# Fitting an antibody to the loops of a Rieske protein

How do you grip a surface made mostly of loops? On this bacterial Rieske domain-containing protein, the site mixes arginines and acidic residues with prolines, small nonpolar side chains and exposed backbone. A binder has to cover the greasy parts without leaving polar groups stranded away from water.

The target sequence: MEPVVAQSELADGEMHACQVNGVDVLLCRVDGEYYAVADRCSHATQKLSVGRLRGHEVTCPLHGARFDVRDGRCLAAPASRPIKTFPVTLEGGKVNVTVTEEDKPARPQFGPLN

The starting antibody Fv: VH: QVQLKESGPGLVAPSQSLSITCTVSGFSLSNYGVNWVRQPPGKGLEWLGMIRDNGRTYYNSALKSRLSISKDNSKSQVFLKMNSLHTDDTARYYCARERMLLLDYWGQGTTLTVSS VL: DIQMTQSPASLSASVGETVTITCRASGNILIYVAWYQQKQGKSPQLLVYYAEDLVDGVPSRFSGSGSGTQYSLKINSLQPEDFGSYYCQHSSSFPYTFGGGTKLEIK

This is the structural model for those sequences.
Amino acid sequence: MEPVVAQSELADGEMHACQVNGVDVLLCRVDGEYYAVADRCSHATQKLSVGRLRGHEVTCPLHGARFDVRDGRCLAAPASRPIKTFPVTLEGGKVNVTVTEEDKPARPQFGPLN
Amino acid sequence: QVQLKESGPGLVAPSQSLSITCTVSGFSLSNYGVNWVRQPPGKGLEWLGMIRDNGRTYYNSALKSRLSISKDNSKSQVFLKMNSLHTDDTARYYCARERMLLLDYWGQGTTLTVSS
Amino acid sequence: DIQMTQSPASLSASVGETVTITCRASGNILIYVAWYQQKQGKSPQLLVYYAEDLVDGVPSRFSGSGSGTQYSLKINSLQPEDFGSYYCQHSSSFPYTFGGGTKLEIK
Repeated sequence: MEPVVAQSELADGEMHACQVNGVDVLLCRVDGEYYAVADRCSHATQKLSVGRLRGHEVTCPLHGARFDVRDGRCLAAPASRPIKTFPVTLEGGKVNVTVTEEDKPARPQFGPLN
Repeated sequence: QVQLKESGPGLVAPSQSLSITCTVSGFSLSNYGVNWVRQPPGKGLEWLGMIRDNGRTYYNSALKSRLSISKDNSKSQVFLKMNSLHTDDTARYYCARERMLLLDYWGQGTTLTVSS
Repeated sequence: DIQMTQSPASLSASVGETVTITCRASGNILIYVAWYQQKQGKSPQLLVYYAEDLVDGVPSRFSGSGSGTQYSLKINSLQPEDFGSYYCQHSSSFPYTFGGGTKLEIK
């Protein structure tokens, strides 16, 4: 968990690009609530921070995919793999984002059942 | 290592309530969602609902009037409660971790029998 | 709510055969479909995600495909360890739903 900004420093409709635990993160404020997502389009190195936030949707400027910042999925075509979301907590007037080692780029593993 | 383990009463009478606990390890409930899925004997999987890392819940539309999912992050426990049990609720109940819309780790499940 | 229609419900096949299982969604699920394998007496296990991505360690004889409302799981050169049940599941919106399942039995 790392503090990213003061709550007063980010307005509704704004985005803030940052790095947390070595991961590029895009922090968004919508209707008084904060959301954190990976600052990468899901199939390219294109940063989403150079795109546009409208409502809860951030648009990749390269492919036109629109990701819901609340859960990282597309809600309509064009379809794309989801982007990672990160927990946000509000403490001491600061917005904190948690990025763990499991949140670094990795694929799910097929393994034996217990 | 990621693990989930369900524990519940085993046998319950009709009209009573169910409480099942999913105890997790190897990950934090503040970082991942947990889904509940059941499987009646010899039948398929039925999604019951889930609780997100932020505590928001979503439920199977047909069952939501009887279901409640909650958690205690500090105890690494997720709770499934179901009221007004019927014999049709007899099933194996699973909890599963959600990562990026995927149920990537499942518990072994616990059997609930609803019988008079 | 989106319903997943999975077919066939059961399938008998011999080792070495190729089989295909299909799922049709009642609305566009935007590739947000996963396939789970469940061996007798065991918990389900994630096999394929986002329509066509294999979980690491899954044999390359498995493949997923599809878009929009139509999705398939194909198993080439069936092996003894592949027998069991298979389920598709969408996560494009809440509630999530599973297909009815396919029981794959040895002939």

All structures and binding outcomes here come from computer prediction, with no experiment behind them. H: and L: mark the antibody's heavy and light chains, each numbered sequentially, and residues without a prefix belong to the target. Each variant is built on the current lead and compared with it.

## 1. L:Y96P

L:Y96P ranks far lower than the starting design. The CDR-L3 tyrosine hydrogen-bonds to R73, whereas the proline variant cannot be placed on the target with confidence. Proline has no hydroxyl and restricts the backbone, so either the lost bond or an altered loop could be responsible.

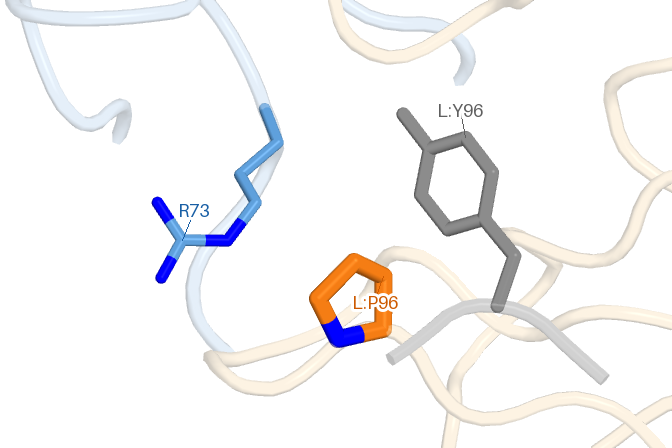
L:Y96P beside R73, with the old side chain in gray, the new one in orange and the target in blue. Throughout, dashed lines are the polar contacts of just the one model drawn; a bond that most other predictions lack is treated as absent in the text.

## 2. H:N31H and L:I31F

This pair is predicted to be very harmful. In the lead, H:N31 in CDR-H1 rests on P87 and L:I31 in CDR-L1 rests on R81. The variant has no reliable binding pose. Both replacements bring larger rings that may crowd the interface, but their effects cannot be separated.

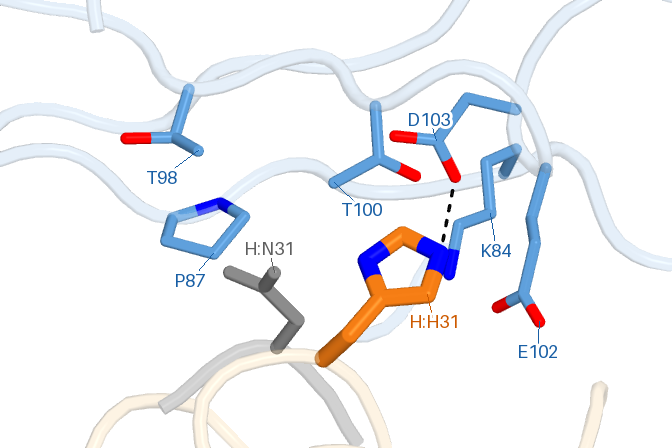
H:N31H with K84, P87, T98, T100, E102 and D103.

## 3. H:R52V and H:L101I

Together, these mutations rank much lower. H:R52 in CDR-H2 hydrogen-bonds to the R70 backbone, and H:L101 in CDR-H3 lies against R73 and P82. Valine cannot make that bond, while isoleucine branches closer to the backbone than leucine. Either might explain why no dependable complex emerges.

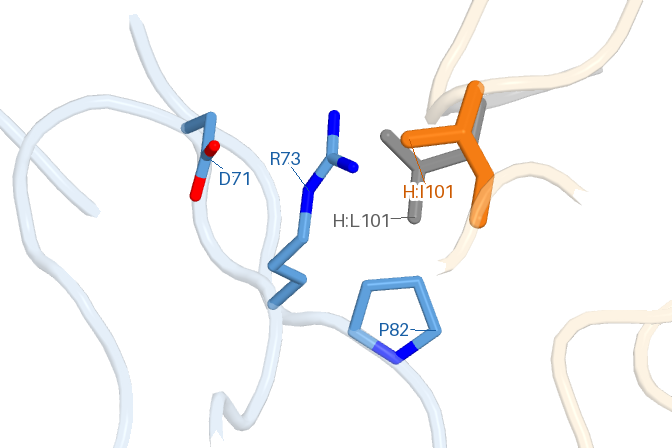
H:L101I with D71, R73 and P82, the variant overlaid on the earlier design's pose.

## 4. L:Y50N

On its own, L:Y50N is predicted to do severe harm. This CDR-L2 tyrosine packs against R81 and P82, and with asparagine the binding pose becomes uncertain. An aromatic face suits both arginine's flat end and proline's ring, and a small amide probably cannot replace it.

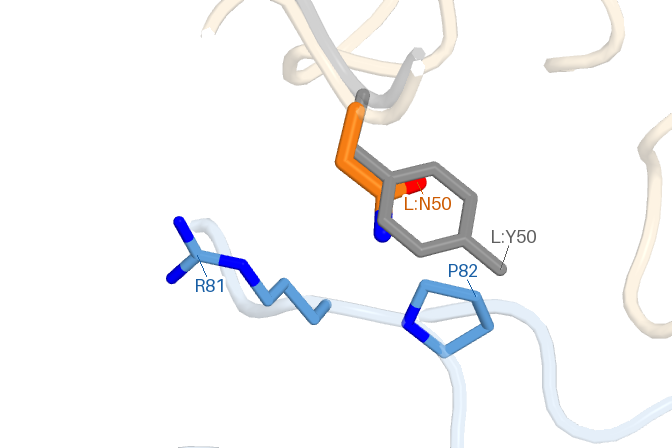
L:Y50N beside R81 and P82.

## 5. H:D53H

H:D53H ranks about level with the lead and is not kept. The CDR-H2 aspartate only grazes P87, while histidine packs against it. Elsewhere, H:R52 gains a salt bridge to D71 but approaches the positive R73, H:R99 nears the positive K84, and H:R97 loses its salt bridge to E102. These gains and losses may cancel.

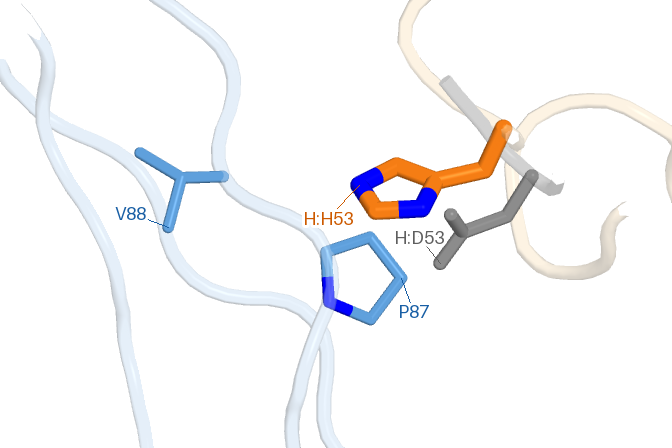
H:D53H near P87 and V88.

## 6. H:S30N and H:M100L

The ranking drops steeply with these two mutations. H:S30 in CDR-H1 merely brushes P87, but H:M100 in CDR-H3 packs against P82 and K84. The variant finds no convincing pose. Branched leucine may fit poorly where flexible methionine lies, though the new asparagine could also be at fault.

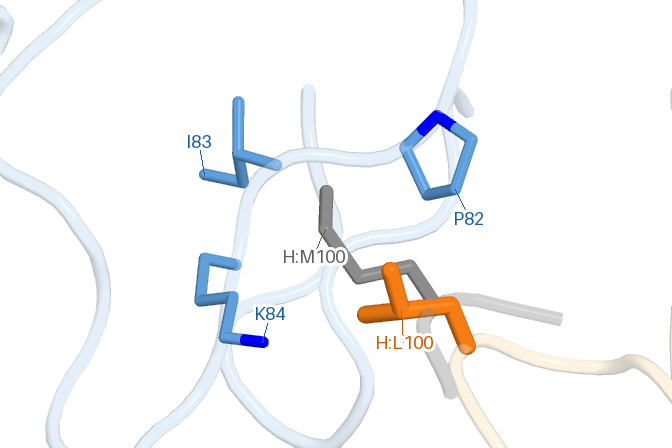
H:M100L with P82, I83 and K84.

## 7. H:D53W and H:R99Y

This variant ranks higher and becomes the current lead. Tryptophan packs on P87 and V88, nonpolar surface that aspartate hardly reached. In CDR-H3, H:Y99 gives up arginine's hydrogen bond to the E102 backbone and only skims K84, E102 and D103.

Meanwhile, H:R52 trades its hydrogen bond to R70 for packing, forms a salt bridge with D71 and nears R73. Broader nonpolar contact could explain the gain, as could removing a positive charge near K84, but neither mutation is tested alone.

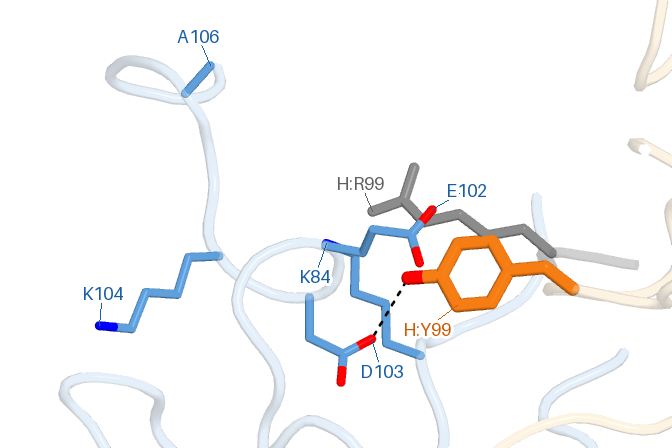
H:R99Y with K84, E102, D103, K104 and A106.

## 8. L:S93Q

L:S93Q is predicted to be harmless but no help, so the lead stays. The CDR-L3 serine makes only glancing contact with R73, and glutamine finds no consistent partner. There seems to be little here to lose.

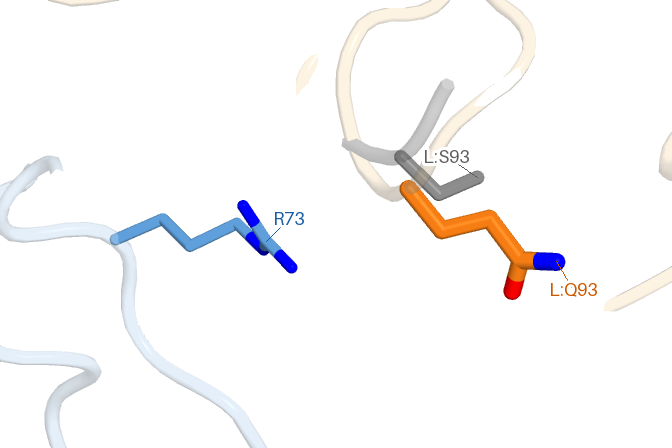
L:S93Q near R73.

## 9. L:L30G and L:I31D

These neighboring CDR-L1 mutations rank far below the lead. L:L30 covers the nonpolar patch of L75, A76, A77 and A79, while L:I31 leans on R81. Aspartate could in principle pair with that arginine, yet the variant has no trustworthy pose. Stripping both hydrophobic side chains is a plausible cause, as is the flexibility glycine adds.

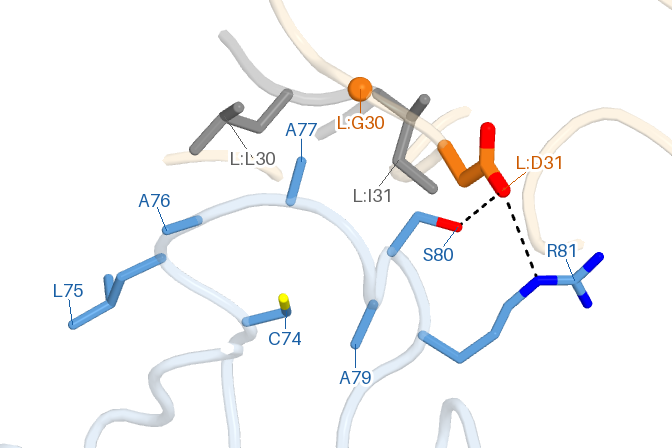
L:L30G and L:I31D beside the stretch from C74 to R81.

## 10. L:Y32F and L:D53E

The combination is predicted to be harmful. In CDR-L1, phenylalanine keeps tyrosine's packing on R73, C74 and P82 but loses its hydrogen bonds to the backbone of C74 and S80. In CDR-L2, L:E53 retains the salt bridge to R81 and adds packing there, while neighboring L:E52 loses its own bridge. L:I31 gains contact with S80.

The missing hydroxyl may leave target backbone unsatisfied, although the disturbed charge pairing could matter too.

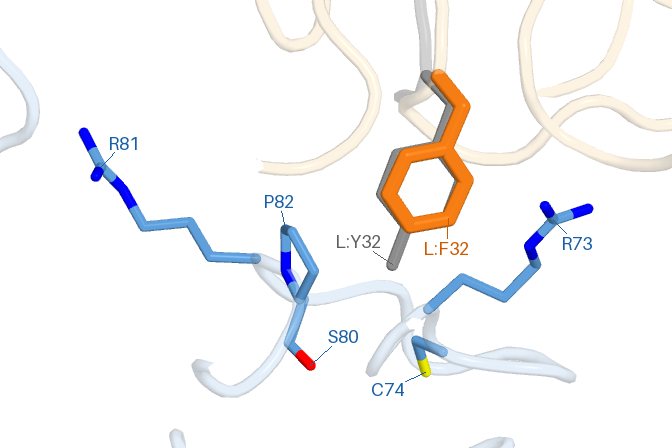
L:Y32F with R73, C74, S80, R81 and P82.

## 11. L:Y50N and L:S91D

This variant falls far down the ranking. It removes the ring that packs on R81 and P82 and puts an acid in CDR-L3, where L:S91 now just brushes R73. No credible pose results. L:Y50N was enough to do this in variant 4, so we learn little about the aspartate beyond its failure to compensate.

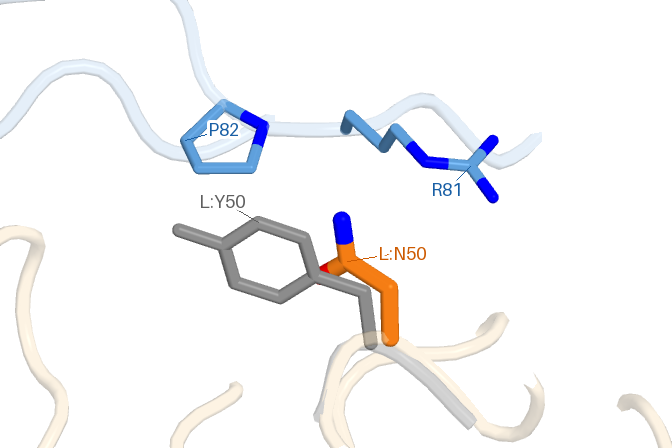
L:Y50N with R81 and P82, the variant overlaid on the earlier design's pose.

## 12. H:Y32K

H:Y32K is predicted to be helpful and joins the lead. The CDR-H1 tyrosine hydrogen-bonds to E102, and lysine turns that contact into a salt bridge. H:Y99 also picks up a hydrogen bond to the E102 backbone. A flexible, positive side chain likely suits this short acidic helix, which also carries D103.

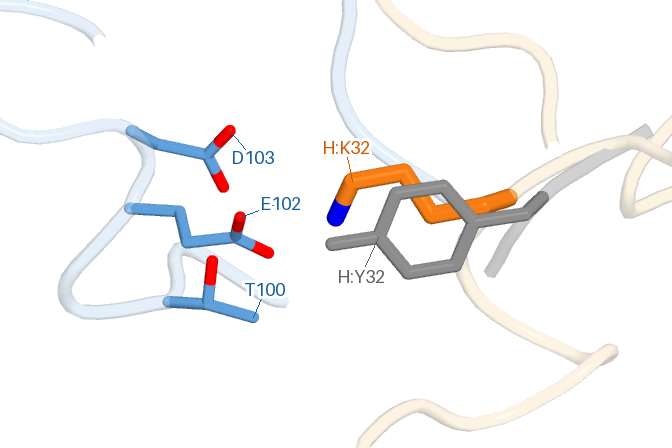
H:Y32K with T100, E102 and D103.

## 13. H:Y105F and L:I31V

The ranking is essentially unchanged, and neither mutation is carried forward. At H:105 in CDR-H3, neither ring holds a steady contact. The shorter L:V31 only skims S80 and R81, where isoleucine packed on A79 and R81.

Nearby, L:L30 loses A79, and L:Y32 loses its packing on C74 and its hydrogen bond to S80. New contacts with the target's C-terminal tail may compensate: H:M100 with P108, L:V55 with F110 and L:Q45 with N114.

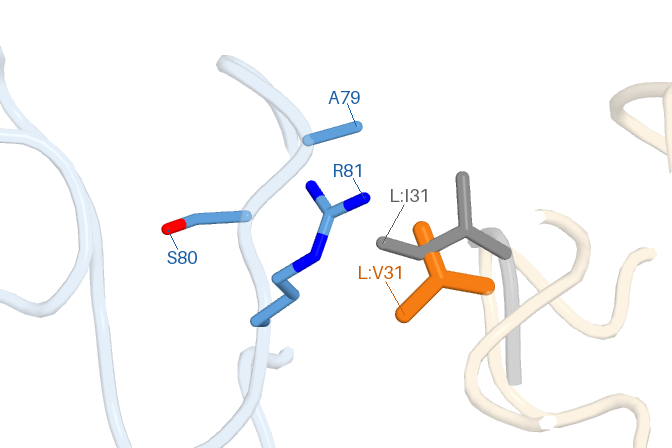
L:I31V with A79, S80 and R81.

## 14. H:W53H and L:Y49V

This pair ranks higher and takes over as the current lead. Histidine keeps tryptophan's contact with P87 but lets go of V88. In the light-chain framework, L:Y49 has no steady contact in the previous lead, whereas valine packs on F110. H:M100 and L:Y50 also reach F110, and H:M100 adds P108.

The gain comes despite losing both the H:K32 salt bridge to E102 and the H:Y99 hydrogen bond to its backbone. The smaller valine may make room for F110 between the chains, but the histidine's share is unknown.

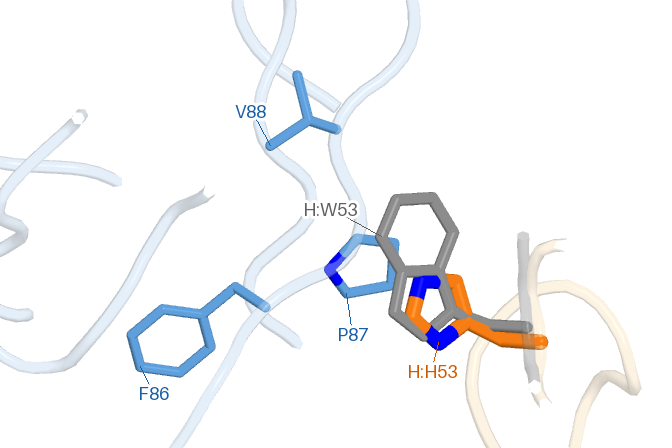
H:W53H with F86, P87 and V88.

## 15. L:L30F and L:Y32F

These CDR-L1 mutations are predicted to be strongly harmful. L:F30 touches L75 in place of leucine's A76 and A79. L:F32 keeps tyrosine's packing and adds L75, but again loses the hydrogen bonds to the C74 and S80 backbone. L:I31 also slips off A79, and H:Y105 off P112.

Both variants containing L:Y32F rank lower, which suggests the hydroxyl matters, though each carries a second mutation.

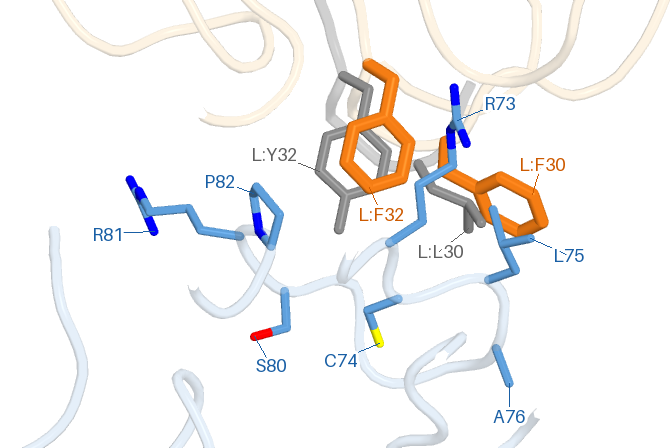
L:L30F and L:Y32F with R73, C74, L75, A76, S80, R81 and P82.

## What this target wants

The best design is variant 14, which ranks far above the start and has a confidently predicted interface. It carries H:Y32K, H:D53H, H:R99Y and L:Y49V.

Its sequence: VH: QVQLKESGPGLVAPSQSLSITCTVSGFSLSNKGVNWVRQPPGKGLEWLGMIRHNGRTYYNSALKSRLSISKDNSKSQVFLKMNSLHTDDTARYYCAREYMLLLDYWGQGTTLTVSS VL: DIQMTQSPASLSASVGETVTITCRASGNILIYVAWYQQKQGKSPQLLVVYAEDLVDGVPSRFSGSGSGTQYSLKINSLQPEDFGSYYCQHSSSFPYTFGGGTKLEIK

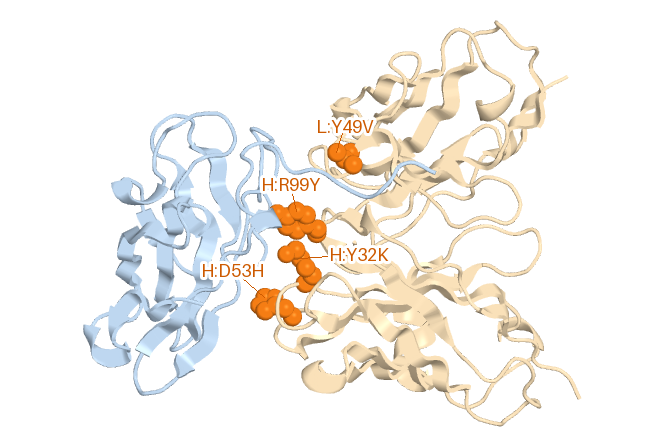
The final complex, with the target in pale blue, the binder in pale orange and the side chains that differ from the start as orange spheres.

Around R73, R81 and P82, the predictions favor keeping the tyrosines: L:Y50 for its ring, L:Y96 beside R73 and, less certainly, L:Y32 for its backbone-binding hydroxyl. Aliphatic side chains at L:30, L:31, H:100 and H:101 fill in around them, though the evidence for these comes from paired mutations.

Toward the tail, the favored design surrounds F110 with L:V49, L:L46, L:Y50, H:Y99, H:M100 and H:L102, while a ring at H:53 covers P87. Opposite charges meet as well: L:E52 and L:D53 with R81, H:R52 with D71, and H:R97 with E102. Lysine at H:32 is predicted to help when introduced, although its salt bridge does not persist.

The changes to avoid are asparagine at L:50 and proline at L:96. The predictions also argue against stripping or enlarging the CDR-L1 hydrophobic residues, and for caution with swaps that look conservative, such as tyrosine to phenylalanine where the hydroxyl has a partner.